# Substitutions in a nanobody against a Caldivirga sterol-binding domain protein

The target, a sterol-binding domain protein from Caldivirga: MDLRYLSMSTSNDPYALIEAKVKEAEKLLSNVKGVKVFQFKGNDYEPFYVMVNNGSLTINKGIHSNPTLTIQVSGDVLAKLLNGQMDPVQAYLSGLIRLSGDLMEAMTLVSLITH

The starting nanobody: QVQLVESGGGSVQAGGSLRLSCAASGNISSIRTYGWFRQAPGKEREGVAALLLGFGFTYYADSVKGRFTVSLDNAKNTVYLQMNSLKPEDTALYYCAAIVGPPGGRRNDFDEEHYWGQGTQVTVSA

Computed backbone of the complex, before any changes:
Amino acid sequence: MDLRYLSMSTSNDPYALIEAKVKEAEKLLSNVKGVKVFQFKGNDYEPFYVMVNNGSLTINKGIHSNPTLTIQVSGDVLAKLLNGQMDPVQAYLSGLIRLSGDLMEAMTLVSLITH
Amino acid sequence: QVQLVESGGGSVQAGGSLRLSCAASGNISSIRTYGWFRQAPGKEREGVAALLLGFGFTYYADSVKGRFTVSLDNAKNTVYLQMNSLKPEDTALYYCAAIVGPPGGRRNDFDEEHYWGQGTQVTVSA
Repeated sequence: MDLRYLSMSTSNDPYALIEAKVKEAEKLLSNVKGVKVFQFKGNDYEPFYVMVNNGSLTINKGIHSNPTLTIQVSGDVLAKLLNGQMDPVQAYLSGLIRLSGDLMEAMTLVSLITH
Repeated sequence: QVQLVESGGGSVQAGGSLRLSCAASGNISSIRTYGWFRQAPGKEREGVAALLLGFGFTYYADSVKGRFTVSLDNAKNTVYLQMNSLKPEDTALYYCAAIVGPPGGRRNDFDEEHYWGQGTQVTVSA
């Protein structure tokens, strides 16, 4: 048995964690113009995306047809990032986060997940 | 395919300086990030410094800020780590790494690949 999973199960649903952060982050992202779509994918959760529409944030289950930035990350790593337990740049450098799309938009995402 | 070859490691007393080099070859036009990592005995590998070319900025771990500088010579395809004011806790095997972006630039393509050099030893004595 892989001991990495013994204590990590159950309460850290990526969708629910991001949904909570979306509510906190709206004032921080109020200056984002236009529509940005941040798609989250992992092997261990149902895909979802965050849509930023002129500073208004929604979260949606499923796969968007044209995301601005797509983030491939496991649910465990995403939970650690959102709980402040892991440096997002270190995680990216180490290959725990993989990105596709408009990489300049990653700074918007960092603002979302660090507040 | 990318190949990375580090050099410049060695032994130095605390307070000294070393410059590490990493020569990149192969499909270097697709490199979106160059990074330096280190691993001390019994510890996990950690990122030390990086040129995040695809994001337009440079990263340093807090433990090395102000002492280490990463740079790139585009003509030689060589990335450097200038290490000043070295401390015994900087002793580690140092690795060069490259993150290569997906070919063709498709938005939903996740095939970032990591390439690693063989490592070069840095030893800092008190």

The site has two parts. Target helices supply a largely hydrophobic patch, including Val89, Tyr92, Leu93 and Leu103, which the binder meets mainly with CDR1, CDR2 and framework residues. Beside it, the binder's CDR3 lies along target strands carrying Thr70, Gln72 and Arg98 to Ser100.

All structures and binding changes here are computed, and none is confirmed by measurement. Numbering is sequential along each chain and follows no antibody scheme. Substitutions are always in the binder, and each design is built on and compared with the incumbent, the best so far.

## Thr33Ser + Glu112Asn

True or false: Thr33Ser + Glu112Asn changes binding very little? False; predicted binding deteriorates sharply, and the starting design stays.

In CDR1, Thr33 only grazes target Tyr92 and Leu93. In CDR3, Glu112 hydrogen-bonds to target Tyr92 and the Leu99 backbone and rests against both residues. The shorter asparagine may not reach these partners, but the design has no reliable pose in which to check.

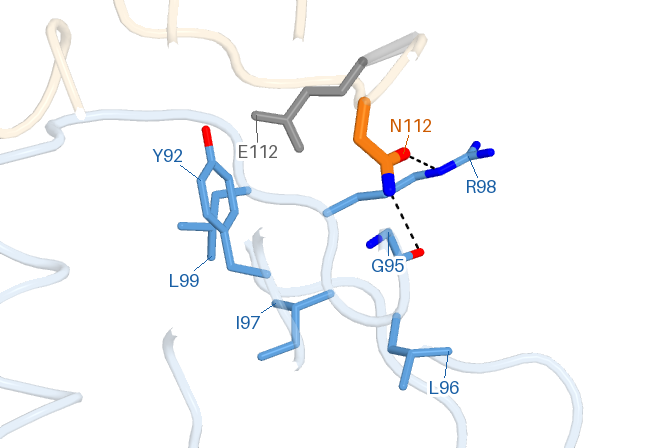
Glu112Asn near target Tyr92, Arg98 and Leu99, with the old side chain gray, the new one orange and target residues blue. These views use one predicted model apiece and draw its polar contacts as dashes; some don't hold up in repeat predictions, and the text doesn't count them.

## Arg32Asn + Tyr59Arg

Would Arg32Asn + Tyr59Arg be preferred over the incumbent? No, the incumbent is predicted to bind far better.

Arg32, in CDR1, hydrogen-bonds to the target's Leu99 backbone and lies against Leu103. Tyr59, in CDR2, covers target Val89, Gln90 and Leu93 and hydrogen-bonds to Asp87 and Gln90. No dependable pose emerges. Shortening one side chain or trading the other's ring for a charge could each be responsible.

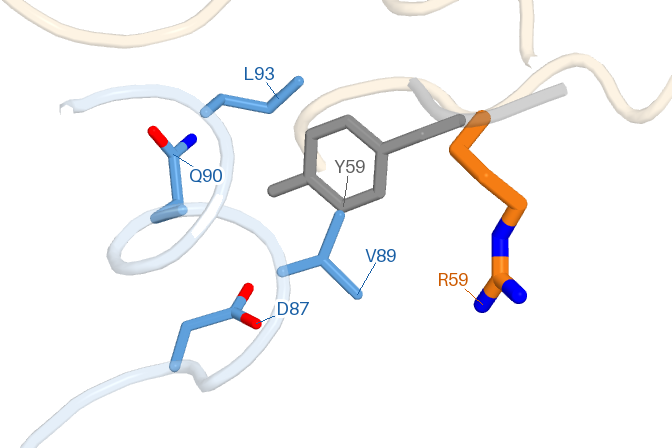
Tyr59Arg, laid onto the earlier design's pose, with target Asp87, Val89, Gln90 and Leu93.

## Thr33Lys + Asp109Tyr

What does Thr33Lys + Asp109Tyr do to binding? It greatly weakens predicted binding.

Lysine brings a long, charged side chain to a position beside target Tyr92 and Leu93. Asp109, in CDR3, bonds to target Ser100 through its backbone, which tyrosine could in principle also do. With the new pose uncertain, the contacts cannot settle the cause.

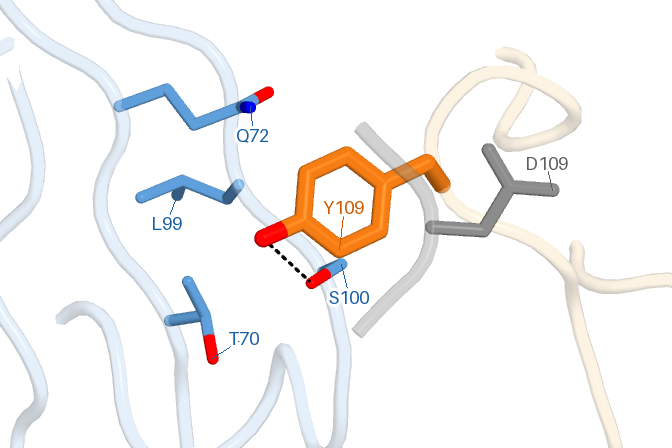
Asp109Tyr with target Thr70, Gln72, Leu99 and Ser100.

## Thr33Ile + Glu112Arg

How would you characterise the effect of Thr33Ile + Glu112Arg? Strongly unfavourable: modelled binding suffers.

Isoleucine removes the hydroxyl of Thr33. Arginine lengthens position 112 and reverses its charge near the target's Arg98, plausibly disrupting the bonds to Tyr92 and Leu99. The complex cannot be placed with confidence, so this remains an inference.

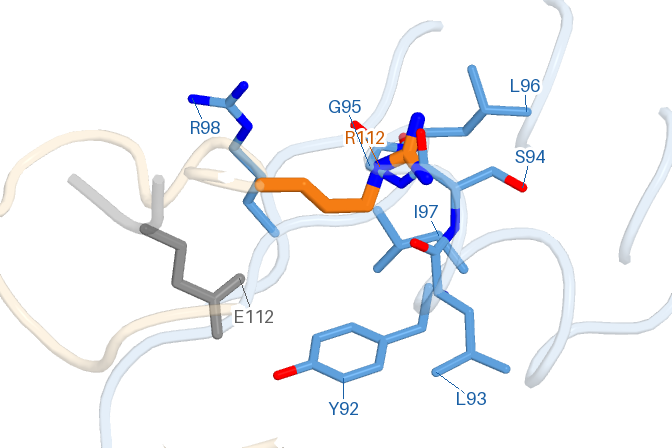
Glu112Arg, laid onto the earlier design's pose, with target Tyr92, Ile97 and Arg98.

## Tyr59Trp + Arg107Met

Would ordering Tyr59Trp + Arg107Met give you a better binder? No, an equivalent one by prediction, so the incumbent stays.

Trp59 still covers target Val89, Gln90 and Leu93 but lacks tyrosine's hydrogen bonds, suggesting that the ring matters more than the hydroxyl. In CDR3, Met107 gives up arginine's bonds to target Pro67, Thr68 and Ser100 and merely brushes Leu103. Binder residues 108 and 109 also lose bonds. New packing, by binder Ile99 on target Leu93 and binder Phe110 on target Ser100, may compensate.

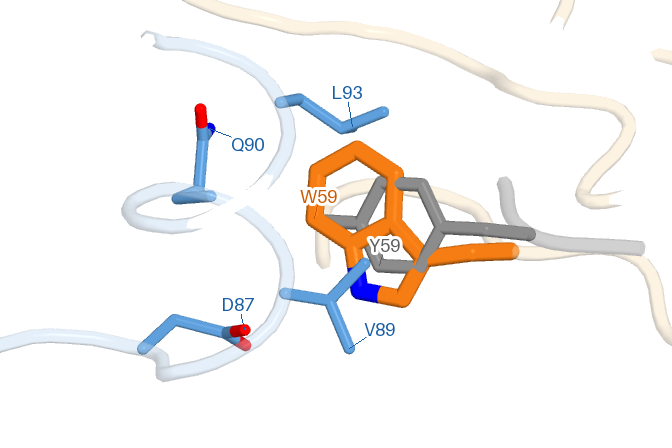
Tyr59Trp with target Asp87, Val89, Gln90 and Leu93.

## Gly54Ala + Phe110Val

Could Gly54Ala + Phe110Val boost binding? Yes, it is predicted to, and this design becomes the incumbent.

In CDR2, alanine's methyl group turns a glancing touch into packing against target Leu103. In CDR3, Val110 keeps phenylalanine's contacts with target Thr70 and Gln72, leaves Lys41 and gains Arg98 and Ser100. The backbone of binder Asn108 now bonds to target Lys41, and binder Leu52 reaches target Val89. A compact side chain may let CDR3 settle against the strands, though either substitution could supply the gain.

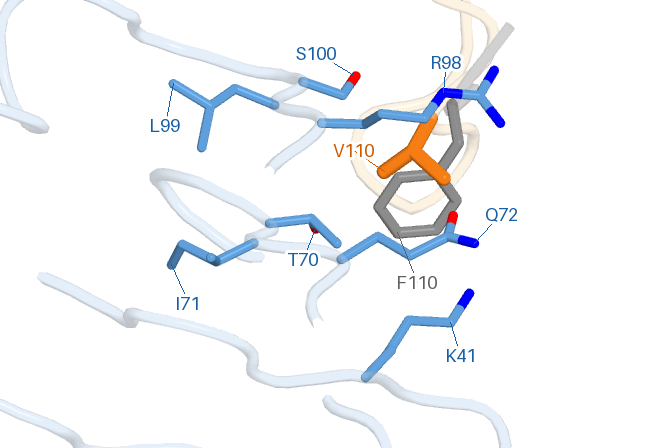
Phe110Val with target Lys41, Thr70, Gln72, Arg98 and Ser100.

## Asp111Val + Glu112Gln

True or false: Asp111Val + Glu112Gln changes binding very little? False; computed binding improves, and both substitutions join Ala54 and Val110 in the new incumbent.

Asp111 has no steady contact, and valine only skims target Arg98. Gln112 keeps glutamate's bonds to target Arg98 and Leu99, adds one to the Ile97 backbone and packs against Arg98. It lets go of target Tyr92, which binder Thr33 now touches and hydrogen-bonds to. Glutamine has glutamate's reach but can donate a hydrogen bond to a backbone carbonyl, which may explain the gain. Removing the charge at 111 could also contribute.

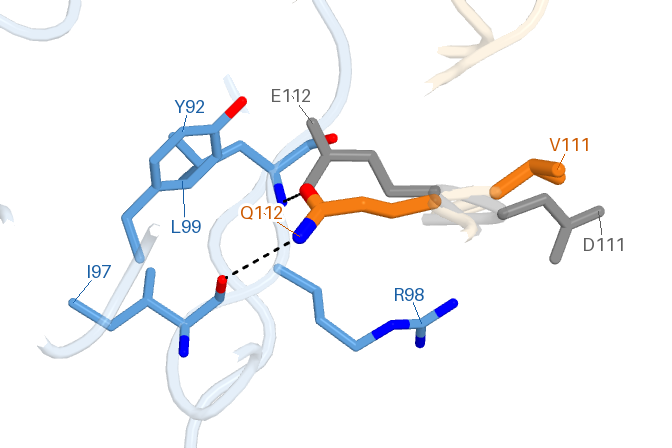
Asp111Val + Glu112Gln with target Tyr92, Ile97, Arg98 and Leu99.

## Tyr59Arg + Asp109Asn

Would Tyr59Arg + Asp109Asn be preferred for engaging the target? No, the incumbent is expected to bind much better.

Asparagine is a conservative replacement for Asp109, which bonds to target Ser100 through its backbone. Arginine again removes the ring over target Val89 and Leu93, and again no credible pose results. The repetition casts suspicion on Arg59, although it is never tested alone.

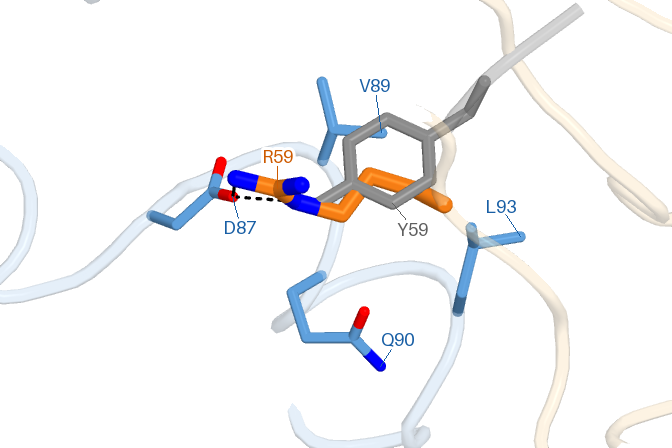
Tyr59Arg with target Asp87, Val89, Gln90 and Leu93.

## Arg107Pro + Asn108Thr

What does Arg107Pro + Asn108Thr do to binding? It weakens it in the prediction.

The incumbent's Arg107 rests on target Pro67 and bonds through its backbone to Thr70. Proline touches target Pro67, Thr68 and Gly101 but loses that bond. Thr108 loses asparagine's bonds to target Lys41 and His64 and its packing on Pro67. Proline is rigid and has no backbone NH, so it may pull this stretch of CDR3 out of position.

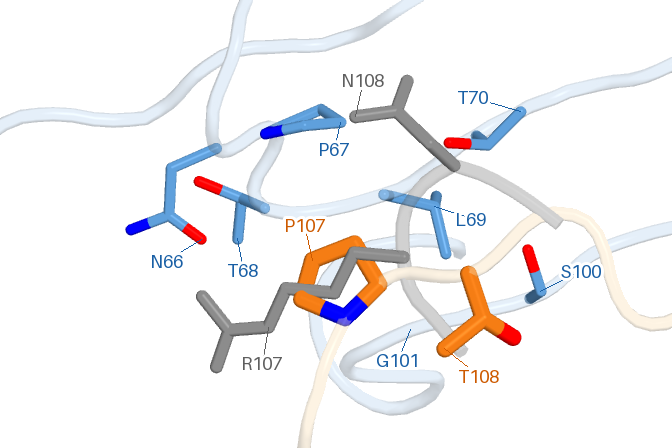
Arg107Pro + Asn108Thr with target Pro67, Thr68, Thr70, Ser100 and Gly101.

## Phe55Leu + Arg107Tyr

How would you describe the effect of Phe55Leu + Arg107Tyr? Unfavourable: predicted binding suffers.

Phe55, in CDR2, nestles among target Tyr92, Leu99, Leu103 and Ala106. Leucine shifts to target Met104 and Met107, while binder Leu52 and Phe57 lose hold of target Val89. Tyr107 keeps the backbone bond to target Thr70 but leaves Pro67. Since position 107 took methionine earlier without net cost, the vacated hydrophobic pocket seems the likelier cause.

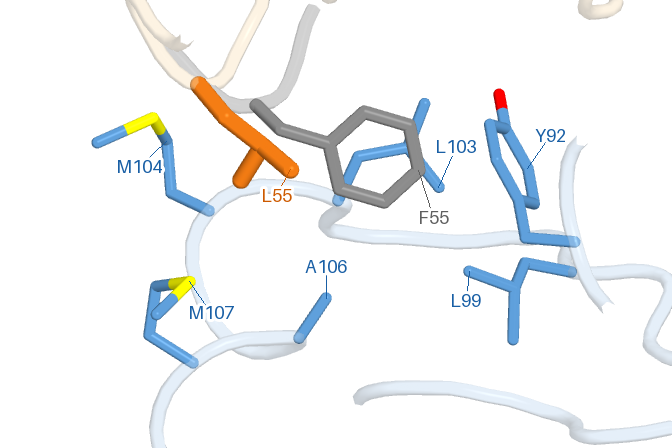
Phe55Leu with target Tyr92, Leu99, Leu103, Met104, Ala106 and Met107.

## Tyr59Gln + Gln112Asp

Would ordering Tyr59Gln + Gln112Asp give you a better binder? No, a far worse one by computation.

No trustworthy pose is found. Glutamine at 59 offers no ring to target Val89 and Leu93. Aspartate at 112 is shorter than glutamine and cannot donate side-chain hydrogen bonds to the backbone of target Ile97 and Leu99. Either change could account for the loss.

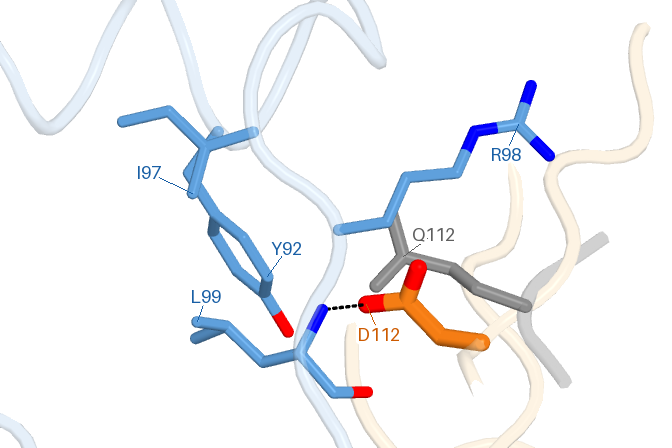
Gln112Asp with target Tyr92, Ile97, Arg98 and Leu99.

## Ala54Val + Val110Ser

Could Ala54Val + Val110Ser strengthen the hold on the target? No, it is predicted to reduce binding greatly.

Val54 still meets target Leu103. Ser110, however, abandons valine's packing across target Thr70, Gln72 and Arg98 to Ser100, keeping only a faint touch on Ser100. Binder Arg32 and Phe55 also lose target Leu99. Serine is probably too small and polar for this surface, though extra bulk at 54 may contribute.

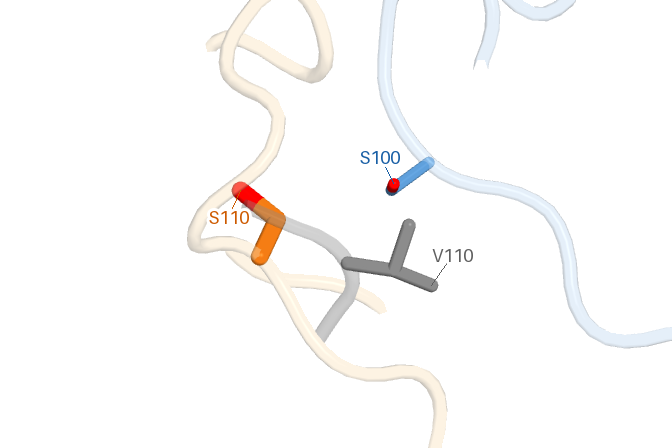
Val110Ser with target Ser100, the old binder laid onto the new pose.

## Arg32Tyr + Asp109Glu

True or false: Arg32Tyr + Asp109Glu changes binding very little? False; modelled binding deteriorates.

Tyr32 preserves the packing on target Leu103 but not arginine's bond to the Leu99 backbone, and binder Gln112 loses its bond to target Ile97. Glu109 retains the backbone bond to target Ser100. That points tentatively to position 32, where arginine's flexible, hydrogen-donating tip seems hard to replace.

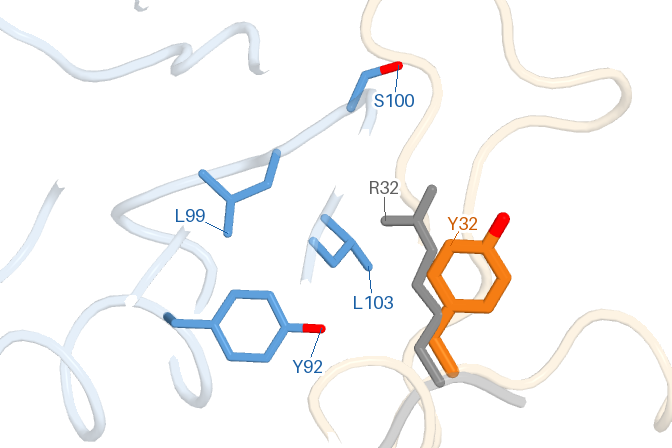
Arg32Tyr with target Tyr92, Leu99, Ser100 and Leu103.

## Ile28Thr + Asn108Thr

Would Ile28Thr + Asn108Thr be preferred over the incumbent? No; neither is predicted to bind better, and the incumbent stays.

Position 28, in CDR1, makes no lasting contact with either side chain. Thr108 drops the bond to target His64 but keeps the backbone bond to Lys41 and the packing on Pro67. Threonine thus appears tolerable, which suggests that proline drives the loss in Arg107Pro + Asn108Thr.

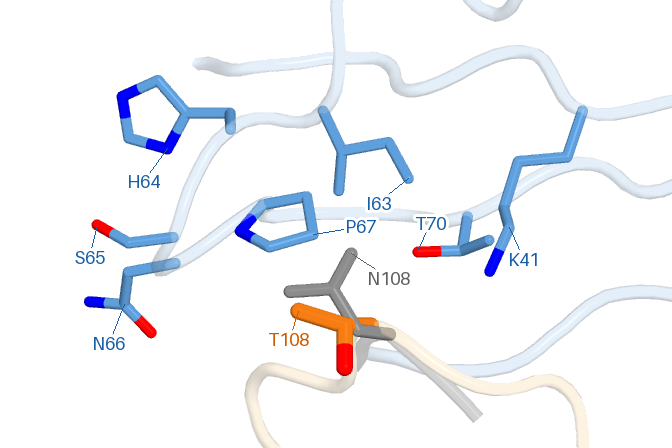
Asn108Thr with target Lys41, His64, Pro67 and Thr70.

## Leu52Tyr + Gly105Leu

What does Leu52Tyr + Gly105Leu do to binding? It severely weakens predicted binding, leaving no well-defined pose.

Leu52, in CDR2, sits against target Val89 and Tyr92, where tyrosine may be too large. Gly105 only just reaches target Ser100, but glycine may permit a CDR3 bend that leucine resists. The two effects cannot be separated.

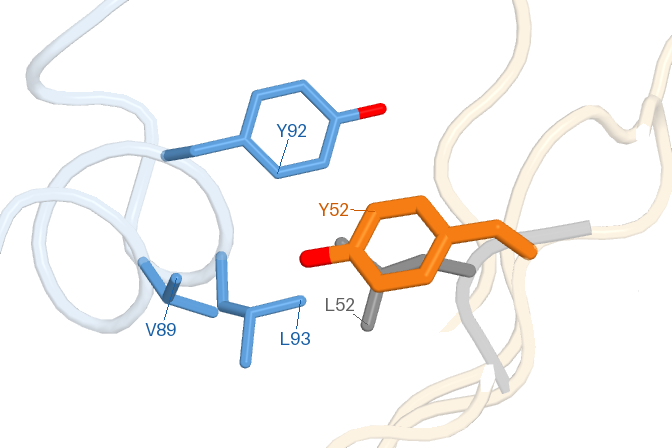
Leu52Tyr with target Val89, Tyr92 and Leu93.

## What this target wants

The best design carries Gly54Ala + Phe110Val + Asp111Val + Glu112Gln. It is predicted to bind far better than the start, with moderate confidence in its modelled interface.

Its sequence: QVQLVESGGGSVQAGGSLRLSCAASGNISSIRTYGWFRQAPGKEREGVAALLLAFGFTYYADSVKGRFTVSLDNAKNTVYLQMNSLKPEDTALYYCAAIVGPPGGRRNDVVQEHYWGQGTQVTVSA

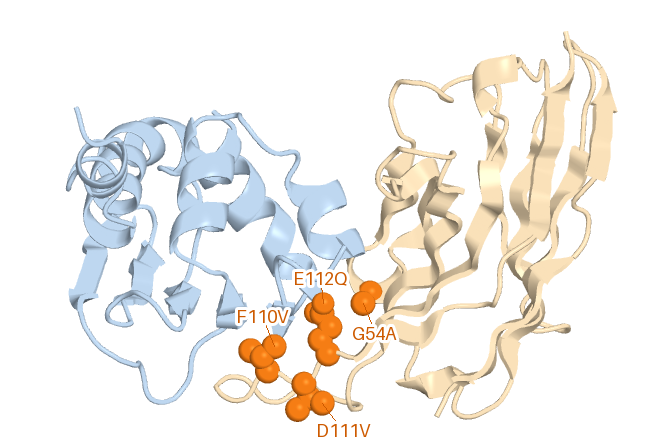
The whole final complex, with the target pale blue, the binder pale orange and side chains that differ from the start as orange spheres.

Every substitution comes paired with another, so preferences at single positions are inferences. Over the target's helices, the predictions favor hydrophobic side chains of matched size in the binder: an aromatic ring at 59, phenylalanine at 55, leucine at 52 and alanine at 54. They also favor keeping Thr33 beside target Tyr92.

Along the target's strands, they favor satisfying the exposed backbone around Ile97 to Leu99 with binder Arg32 and Gln112, the latter accompanied by Val111. Position 110 appears to want a compact hydrophobic residue such as valine. Binder positions 28, 107 and 108 look more forgiving.

The predictions argue against arginine or glutamine at 59, a shorter or positively charged side chain at 112, serine at 110 and proline at 107. Added bulk at 52, 54 or 105 and replacements for Asp109 appear only in designs with weaker predicted binding, so they too are best approached with caution.